Client: My target is an EVE domain-containing protein from Mycolicibacterium, possibly just one domain of it. Its sequence is: MRIDLDTLGAWVIKCNPAVTELAPMVATGRANSSWCVAENYRTRLMAPGQQVVFWVSAHRQQGIWGAGTVTAAPAPVDGALRVGVCLPLLSRPVTAAELKVVPGLAGIEPLRAPQQSNPSWLHAGEWDLVAPLLSAAR

My starting antibody Fv is: VH: QVQLQQPGADLVRPGVSVKLSCKASGYTFTGYAMNWVKQRPGQGLEWIGMIDPGEGGSRLSQKFKDKATLTVDKSSSTAYMQLSSPTSEDSAVYYCARRDSEHGTLDYWGQGTLVTVSA VL: DIVLTQSPASLTVSLGQRATISCRASKSLIMFGDNDLEWYQQKPGQPPKLLIYRASILQSGIPARFSGSGSRTDFTLTINPVEADDVATYYCQQTYSSPETFGGGTKLEIK

Backbone model:
């Protein structure tokens, strides 16, 4: 499925703990406000106000740790394209294990293609299934 | 069967950089971060850092940022750690250890390479 | 850096008795309700072997006579009953923040 503004439910910003330390984000209750993204057709669609979930990969509690919005469209910073976000952390993660057992979520891009460059995405139907889980974990 | 193969020993001249190897088998190499741990003779364990073999990004302990460089070769499923400008303080056993993606633990370790920096 | 202080530094017990090893962290190791604390066993000439993760969960293949307890800053490894095969040095490790750190170790010996 190709992303467009009609099919987009939410972006997914993925954090690799081998590269980005988790403890400072836990201490503040929010993910970092700026993330590197690939330069491609997806990042040209990113705009302030769009939904974003924060995904932590390669961790014992891997899955969705936070949710919020894009605050600044991707722009060059020191030779890299970076998106601005506001991503408060949930009170508990919605884990990959929990998501895998929900019909319609086992094939979401962060589970299916974990090596995909940022951003990943959830289409509108996937977002409709994920959003209640996030509300329960706030 | 997960295995991490390291050479048993390496004799190193002071100031001559050495590159330690850790050959992985029995699992998908790019799916698990590789960690390096130092143990001086009769001493405890010291975490050096880790590298993601999929994307190649790494984190190092501040103590080792100017001493160690972590790299991988995906085609041979081999992780490397280079020690720059070795001194006698670098004489130690160096372990590689896989970080489990589900639990975040060092679940499999190599046998370690004994590095001896000669006078 | 998070400091892990193990006590005692060495421990001598009789076969069949209980061994208790303490690890105290300089700050809380809780991340989303789980403690980022592991226990390892190391025998001479061998790499460390994972025993316990998340402070209290037994690694697959480890005998049930090993157990872990504690939370936040105070953690305990218990071996009960101690067997001859348990002669080793035991280390705790925190994986909460960078740099990851290990305790100084506790040598277990049999009388």
């Amino acid at each position: 499925m190709r992303i467009d503004l009609d099919t987009l439910g939410a972006w997914v910003i993925k954090c690799n703990p081998a590269v980005t330390e988790l403890a400072p984000m836990v201490a503040t209750g929010r993910a970092n406000s700026s993330w590197c993204v690939a330069e491609n057709y997806r990042t040209r669609l990113m705009a302030p106000g769009q939904q974003v979930v924060f995904w932590v990969s390669a961790h014992r509690q891997q899955g969705i740790w936070g949710a919020g919005t894009v605050t600044a469209a991707p722009a060059p910073v020191d030779g890299a394209l970076r998106v601005g976000v506001c991503l408060p952390l949930l009170s508990r993660p919605v884990t990959a294990a929990e998501l895998k057992v929900v019909p319609g979520l086992a094939g979401i891009e962060p589970l299916r293609a974990p090596q995909q460059s940022n951003p990943s995405w959830l289409h509108a139907g996937e977002w409709d299934l994920v959003a209640p889980l996030l509300s329960a974990a706030r | 069967q997960v295995q991490l193969q390291q050479p048993g020993a390496d004799l190193v001249r002071p100031g001559v950089s050495v590159k330690l190897s850790c050959k992985a088998s029995g699992y998908t190499f790019t799916g698990y971060a590789m960690n390096w741990v130092k143990q001086r003779p009769g001493q405890g364990l010291e975490w050096i850092g880790m590298i993601d073999p999929g994307e190649g990004g790494s984190r190092l302990s501040q103590k080792f940022k100017d001493k160690a460089t972590l790299t991988v070769d995906k085609s041979s499923s081999t992780a490397y750690m280079q020690l720059s400008s070795p001194t006698s303080e670098d004489s130690a056993v160096y372990y590689c250890a896989r970080r489990d993606s589900e639990h975040g633990t060092l679940d499999y370790w190599g046998q370690g390479t004994l590095v001896t920096v000669s006078a | 850096d998070i400091v892990l202080t193990q006590s005692p530094a060495s421990l001598t017990v009789s076969l069949g008795q209980r061994a208790t090893i303490s690890c105290r962290a300089s700050k809380s190791l809780i991340m989303f309700g789980d403690n980022d604390l592991e226990w390892y066993q190391q025998k001479p000439g061998q790499p460390p072997k994972l025993l316990i993760y998340r402070a209290s969960i037994l690694q697959s293949g480890i005998p049930a006579r090993f157990s872990g307890s504690g939370s936040r800053t105070d953690f305990t490894l218990t071996i009960n009953p101690v067997e001859a095969d348990d002669v080793a040095t035991y280390y705790c490790q925190q994986t909460y923040s960078s740099p990851e750190t290990f305790g100084g170790g506790t040598k277990l010996e049999i009388k």

Where does it sit on the target?

Consultant: Mostly on loops, around target N16 to V26, H59 to W65 and L89 to P93. All structures and outcomes here are computed predictions, not assay measurements. Numbering runs sequentially along each chain, and antibody residues are marked VH or VL.

VH R59 lies along target P17 to V19, and VL M31 and F32 meet at target W65. VL D34 and D36 form salt bridges with target R60.

Client: What does VH G54A/H103D do?

Consultant: This candidate is more likely to bind, by the model, and becomes the template, the design that further changes build on. Before and after, VH 54 in CDR-H2 only grazes target Q115, and VH 103 in CDR-H3 only grazes target R60. VH R59 gains packing on target T20. Aspartate may suit the nearby arginine, but neither change can be credited alone.

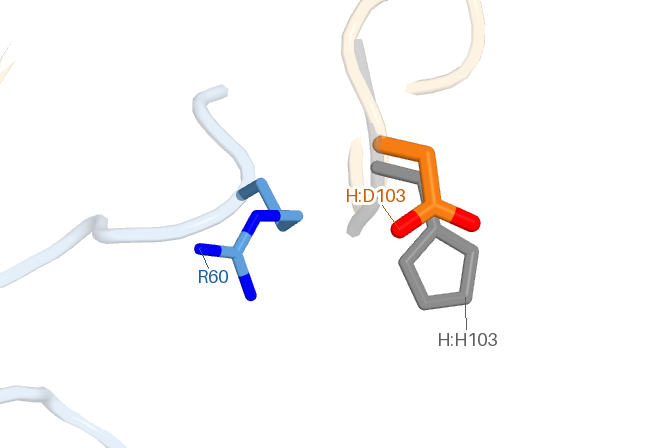
VH H103D beside target R60, with the old side chain gray, the new one orange and the target blue. These views use one predicted model apiece and draw its polar contacts as dashes; the text goes by what most predictions agree on, which may be fewer bonds.

Client: And VH R59Y with VL S97V?

Consultant: The pair is predicted to destabilize the complex greatly, so the template stays. VH R59 hydrogen-bonds to the backbone of target P17 and A18 and lies against A18 through E21, while VL S97 is peripheral. The candidate cannot be placed reliably. Perhaps a rigid ring cannot follow that loop as arginine does.

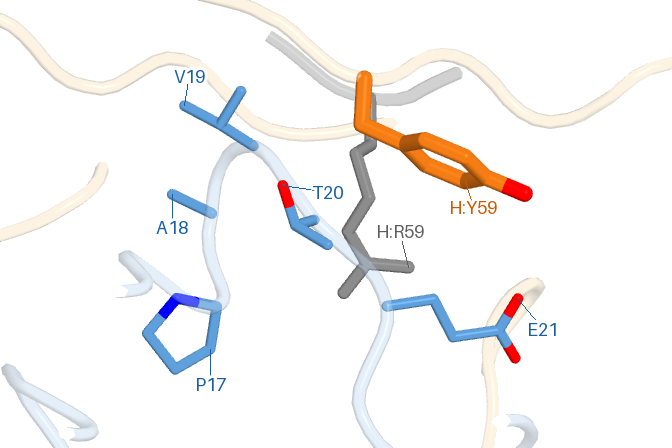
VH R59Y, overlaid on the template's pose, with target P17 to E21.

Client: How about VH T30N/G57Y/E102L with VL R54K?

Consultant: Binding is far less likely, by the model. In the template, VH E102 shares a backbone hydrogen bond with target R60, which VL R54 also touches despite their like charge. VH T30 and G57 just brush the target. Tyrosine might crowd target V19, but without a trustworthy structure the cause stays open.

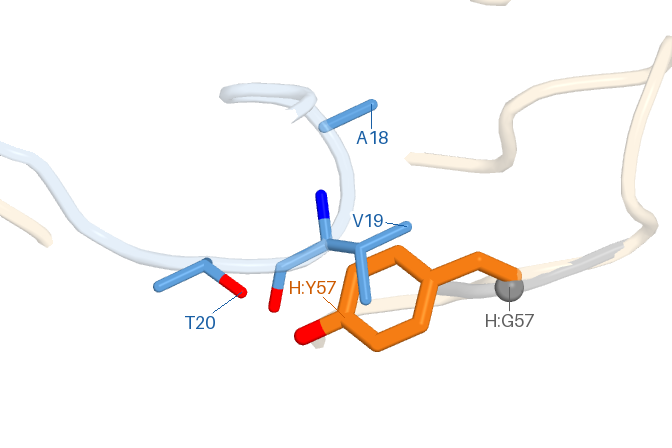
VH G57Y, superposed on the template's pose, near target A18, V19 and T20.

Client: What happens with VL F32W/S97N?

Consultant: It is predicted to destabilize the complex. In CDR-L1, tryptophan keeps phenylalanine's contacts with target W65 and S91 to P93 and reaches L89, but loses a backbone hydrogen bond to Q61. VL 97 stays marginal, while VL S98 loses its packing against target E21. The larger ring may shift its loop, though either change could be responsible.

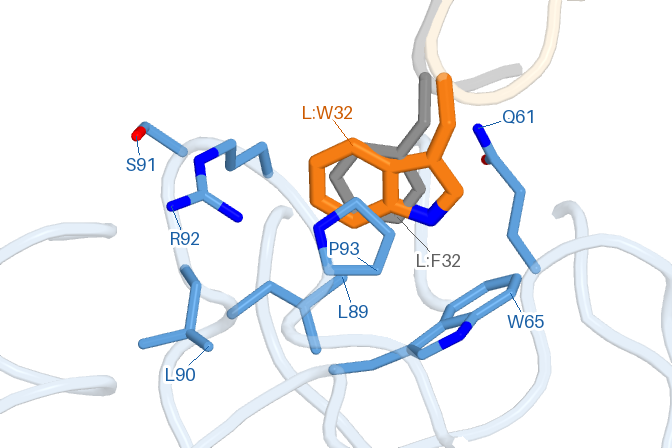
VL F32W among target Q61, W65 and L89 to P93.

Client: And VH E55K/S58N/S101H/D103T?

Consultant: Together they are predicted to stabilize the complex, and all enter the template. VH K55 hydrogen-bonds to the backbone of target Q115, which glutamate hardly reached, and the VH T30 backbone bonds to Q115 too. VH H101 rests against target A58, and its backbone bond moves from target H59 to R60, while VH E102 loses its own. VH 58 and 103 remain peripheral. The new contacts plausibly explain the gain, but no change is isolated.

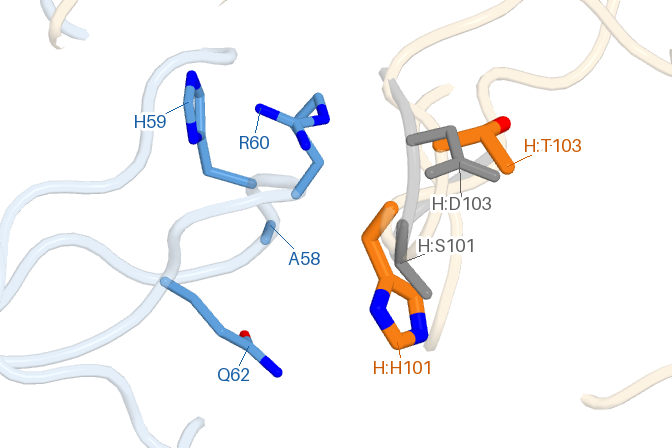
VH S101H/D103T with target A58, H59, R60 and Q62.

Client: What about VH R99L with VL L29V?

Consultant: By the model, this candidate is more likely to bind, and it is the new template. Neither position contacts the target steadily, before or after. Elsewhere, VL D34 gains a hydrogen bond to target Q61, and VH T30 loses its bond to target Q115. The benefit may be indirect, through loop shape.

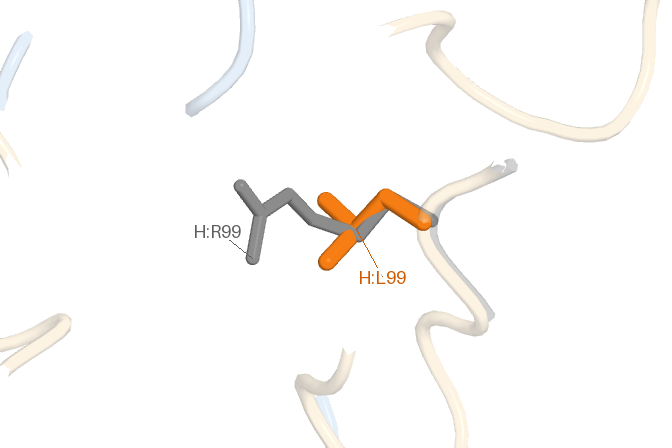
VH R99L, with no target residue close enough to draw.

Client: And VH P53T/E102S?

Consultant: Predicted stability is essentially unchanged, so the template is kept. VH 53 makes no lasting contact as either residue, and VH 102 only skims target R60 either way. The glutamate's charge appears to add little here.

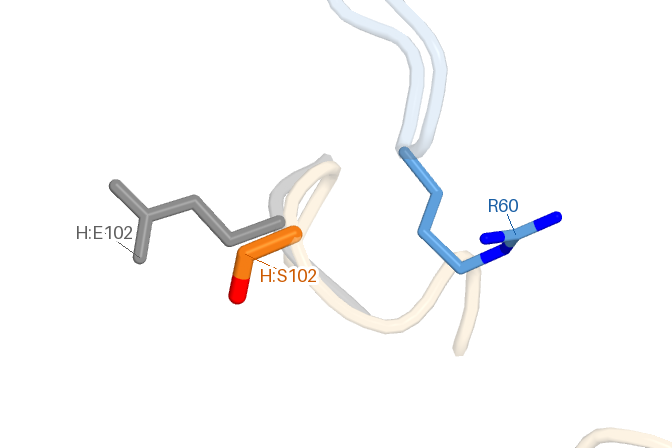
VH E102S next to target R60.

Client: How does VH M50S/N58H with VL F32W/S97D fare?

Consultant: It is less likely to bind, by the model. VH 50 trades packing on target A18 for a hydrogen bond to its backbone, and VH 58 stays marginal. VL W32 adds contact with target Q61, but VL M31 and D34 lose their hydrogen bonds to it. VL D97 puts negative charge near target E21, and VL S98 loses its bond there. Repulsion may contribute, and both candidates with VL F32W lose hydrogen bonding to target Q61.

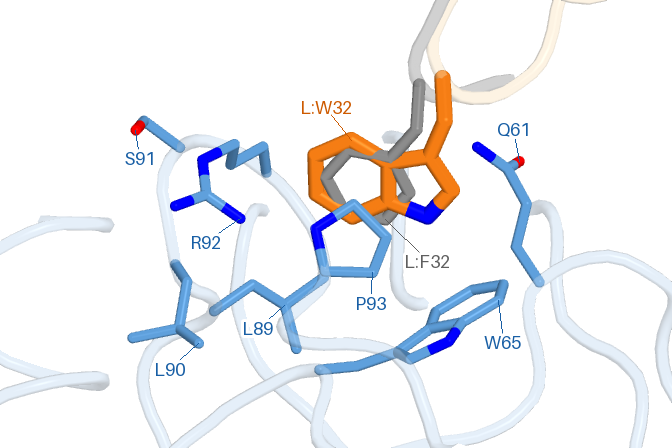
VL F32W beside target Q61, W65 and the L89 to P93 loop.

Client: What does VL M31A/F32S do?

Consultant: A large destabilization is predicted, with no dependable bound arrangement. VL M31 nestles against target L22, A23, V26 and W65, and VL F32 covers target W65 and S91 to P93. Shrinking both probably leaves this largely hydrophobic patch uncovered.

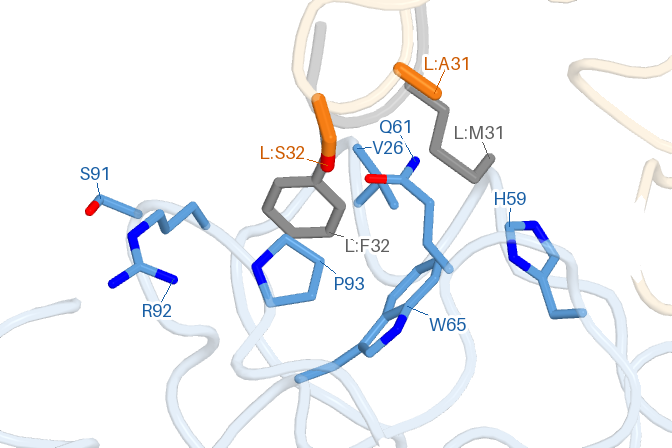
VL M31A/F32S, overlaid on the template's pose, with target residues including V26, W65 and P93.

Client: And VH N58Q/T103Q with VL D36Y/S97R?

Consultant: This candidate is much less likely to bind, by the model. VL Y36 replaces the salt bridge to target R60 with hydrogen bonds to H59 and Q61 and packing on H59 and R60. VL R97 gains a salt bridge to target E21, and both VH glutamines stay at the fringe. Meanwhile VH R59 leaves target T20, and VL M31 loses its bond to target Q61. The new contacts apparently cannot repay the losses, perhaps chiefly the charge pairing at target R60.

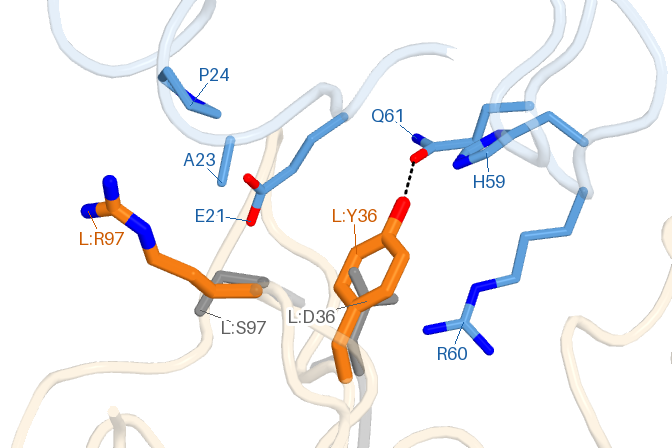
VL D36Y/S97R with target E21, A23, P24 and H59 to Q61.

Client: How about VH G57S/R59S with VL D34V/Y96F?

Consultant: The set is predicted to destabilize the complex severely, and its contacts cannot be assigned. Serine lacks the reach of VH R59 along target A18 to E21, and valine cannot reproduce the salt bridge from VL D34 to target R60. Those seem likelier causes than the changes at peripheral VH G57 or at VL Y96, which leans on target A23.

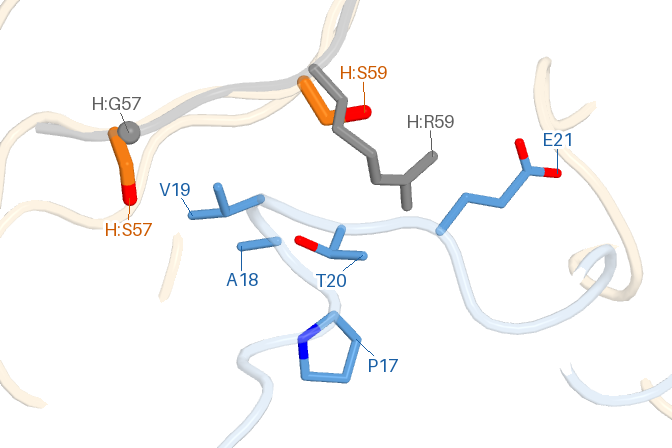
VH G57S/R59S, placed on the template's pose, along target P17 to E21.

Client: And VH D52T/R59F/G104T with VL Y96D?

Consultant: By the model, it is far less likely to bind, and no credible complex emerges. The changes put at risk the hydrogen bond from VH D52 to target N16, the loop contacts of VH R59, and the packing of VL Y96 on target A23. VH G104 scarcely meets target R60. Their effects cannot be separated.

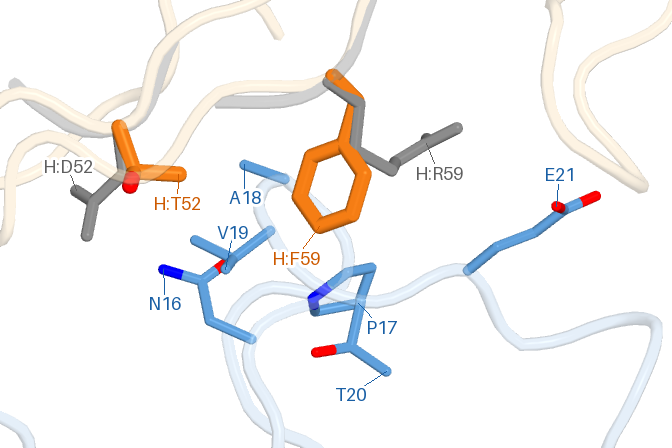
VH D52T/R59F, superposed on the template's pose, with target N16 to E21.

Client: What about VH R59W with VL F32S?

Consultant: These are predicted to destabilize the complex strongly, leaving its geometry uncertain. A bulky ring replaces the flexible arginine along target P17 to E21, and a small polar group replaces the ring against target W65. Either could account for the drop.

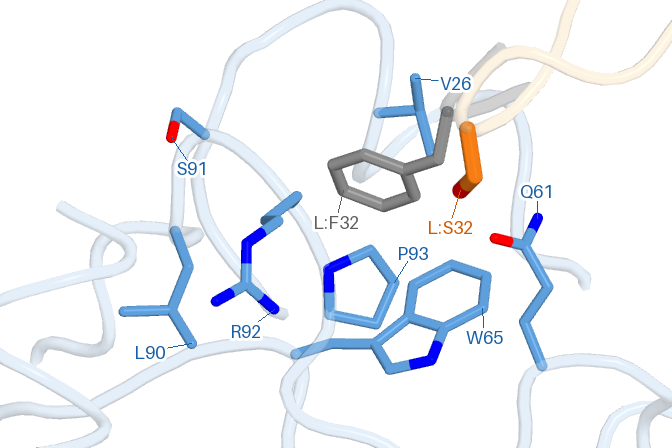
VL F32S, overlaid on the template's pose, with target residues including W65 and L90 to P93.

Client: And VH N58D/H101D with VL F32Y/Y96P?

Consultant: Binding becomes much less likely, by the model, with no reliable structure to inspect. Aspartate may forfeit the packing of VH H101 on target A58 and H59, while VH N58 has little contact to lose. VL Y32 adds a hydroxyl near the hydrophobic patch, and VL P96 removes the ring on target A23 and could distort CDR-L3.

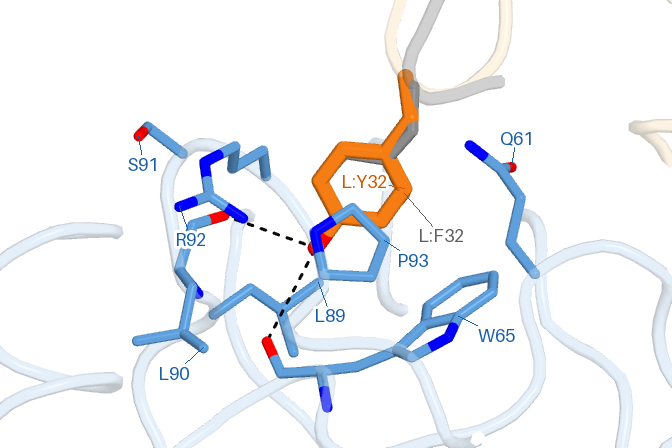
VL F32Y with target Q61, W65 and L89 to P93.

Client: What happens with VH I51W/H101T and VL M31Y/F32G?

Consultant: They are predicted to destabilize the complex greatly, and the antibody finds no convincing position. VH I51 has no steady target contact, but VH H101 sits on target A58 and H59, and both VL residues touch target W65. Glycine removes a side chain there, and tyrosine may not fit where flexible methionine does.

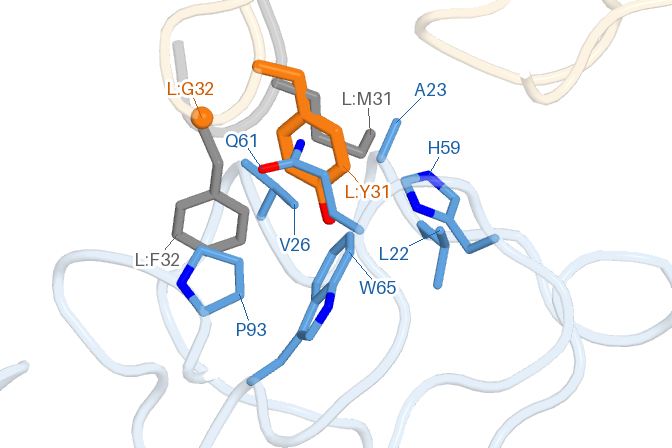
VL M31Y/F32G, placed on the template's pose, with target residues including L22, V26, W65 and P93.

Client: Which design comes out best?

Consultant: The template carrying VH G54A/E55K/S58N/R99L/S101H/H103T and VL L29V. By the model, it is far more likely to bind than the start, and its interface is predicted with confidence. Its sequence is: VH: QVQLQQPGADLVRPGVSVKLSCKASGYTFTGYAMNWVKQRPGQGLEWIGMIDPAKGGNRLSQKFKDKATLTVDKSSSTAYMQLSSPTSEDSAVYYCARLDHETGTLDYWGQGTLVTVSA VL: DIVLTQSPASLTVSLGQRATISCRASKSVIMFGDNDLEWYQQKPGQPPKLLIYRASILQSGIPARFSGSGSRTDFTLTINPVEADDVATYYCQQTYSSPETFGGGTKLEIK

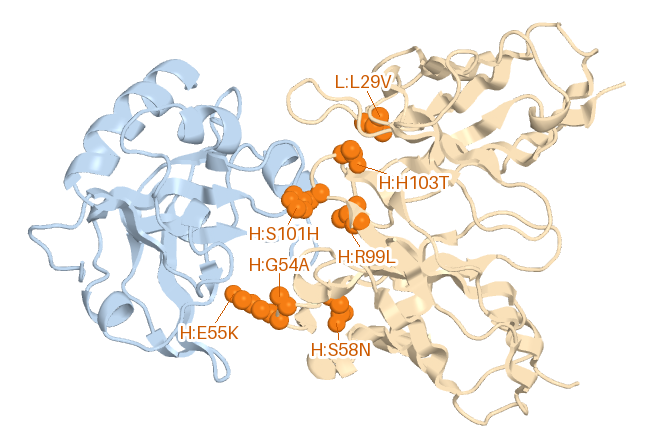
The whole final complex, with the target pale blue, the antibody pale orange and side chains differing from the start as orange spheres.

Client: So what does this target want from a binder?

Consultant: The predictions favor a flexible hydrophobic side chain at VL 31 and phenylalanine at VL 32, around target W65. They favor arginine at VH 59 along target P17 to E21, and acidic residues at VL 34 and 36 facing target R60. Supporting contacts pair VH M50, D52, K55 and H101 with target A18, N16, Q115 and A58 to R60 respectively, and VL Y96 and S98 with target A23 and E21.

They disfavor candidates that shrink or enlarge VL F32, put serine or an aromatic ring at VH 59, or remove either of those VL aspartates, although each such change comes with others. The predicted gains come from adjusting the rim and the supporting loops while keeping those central side chains.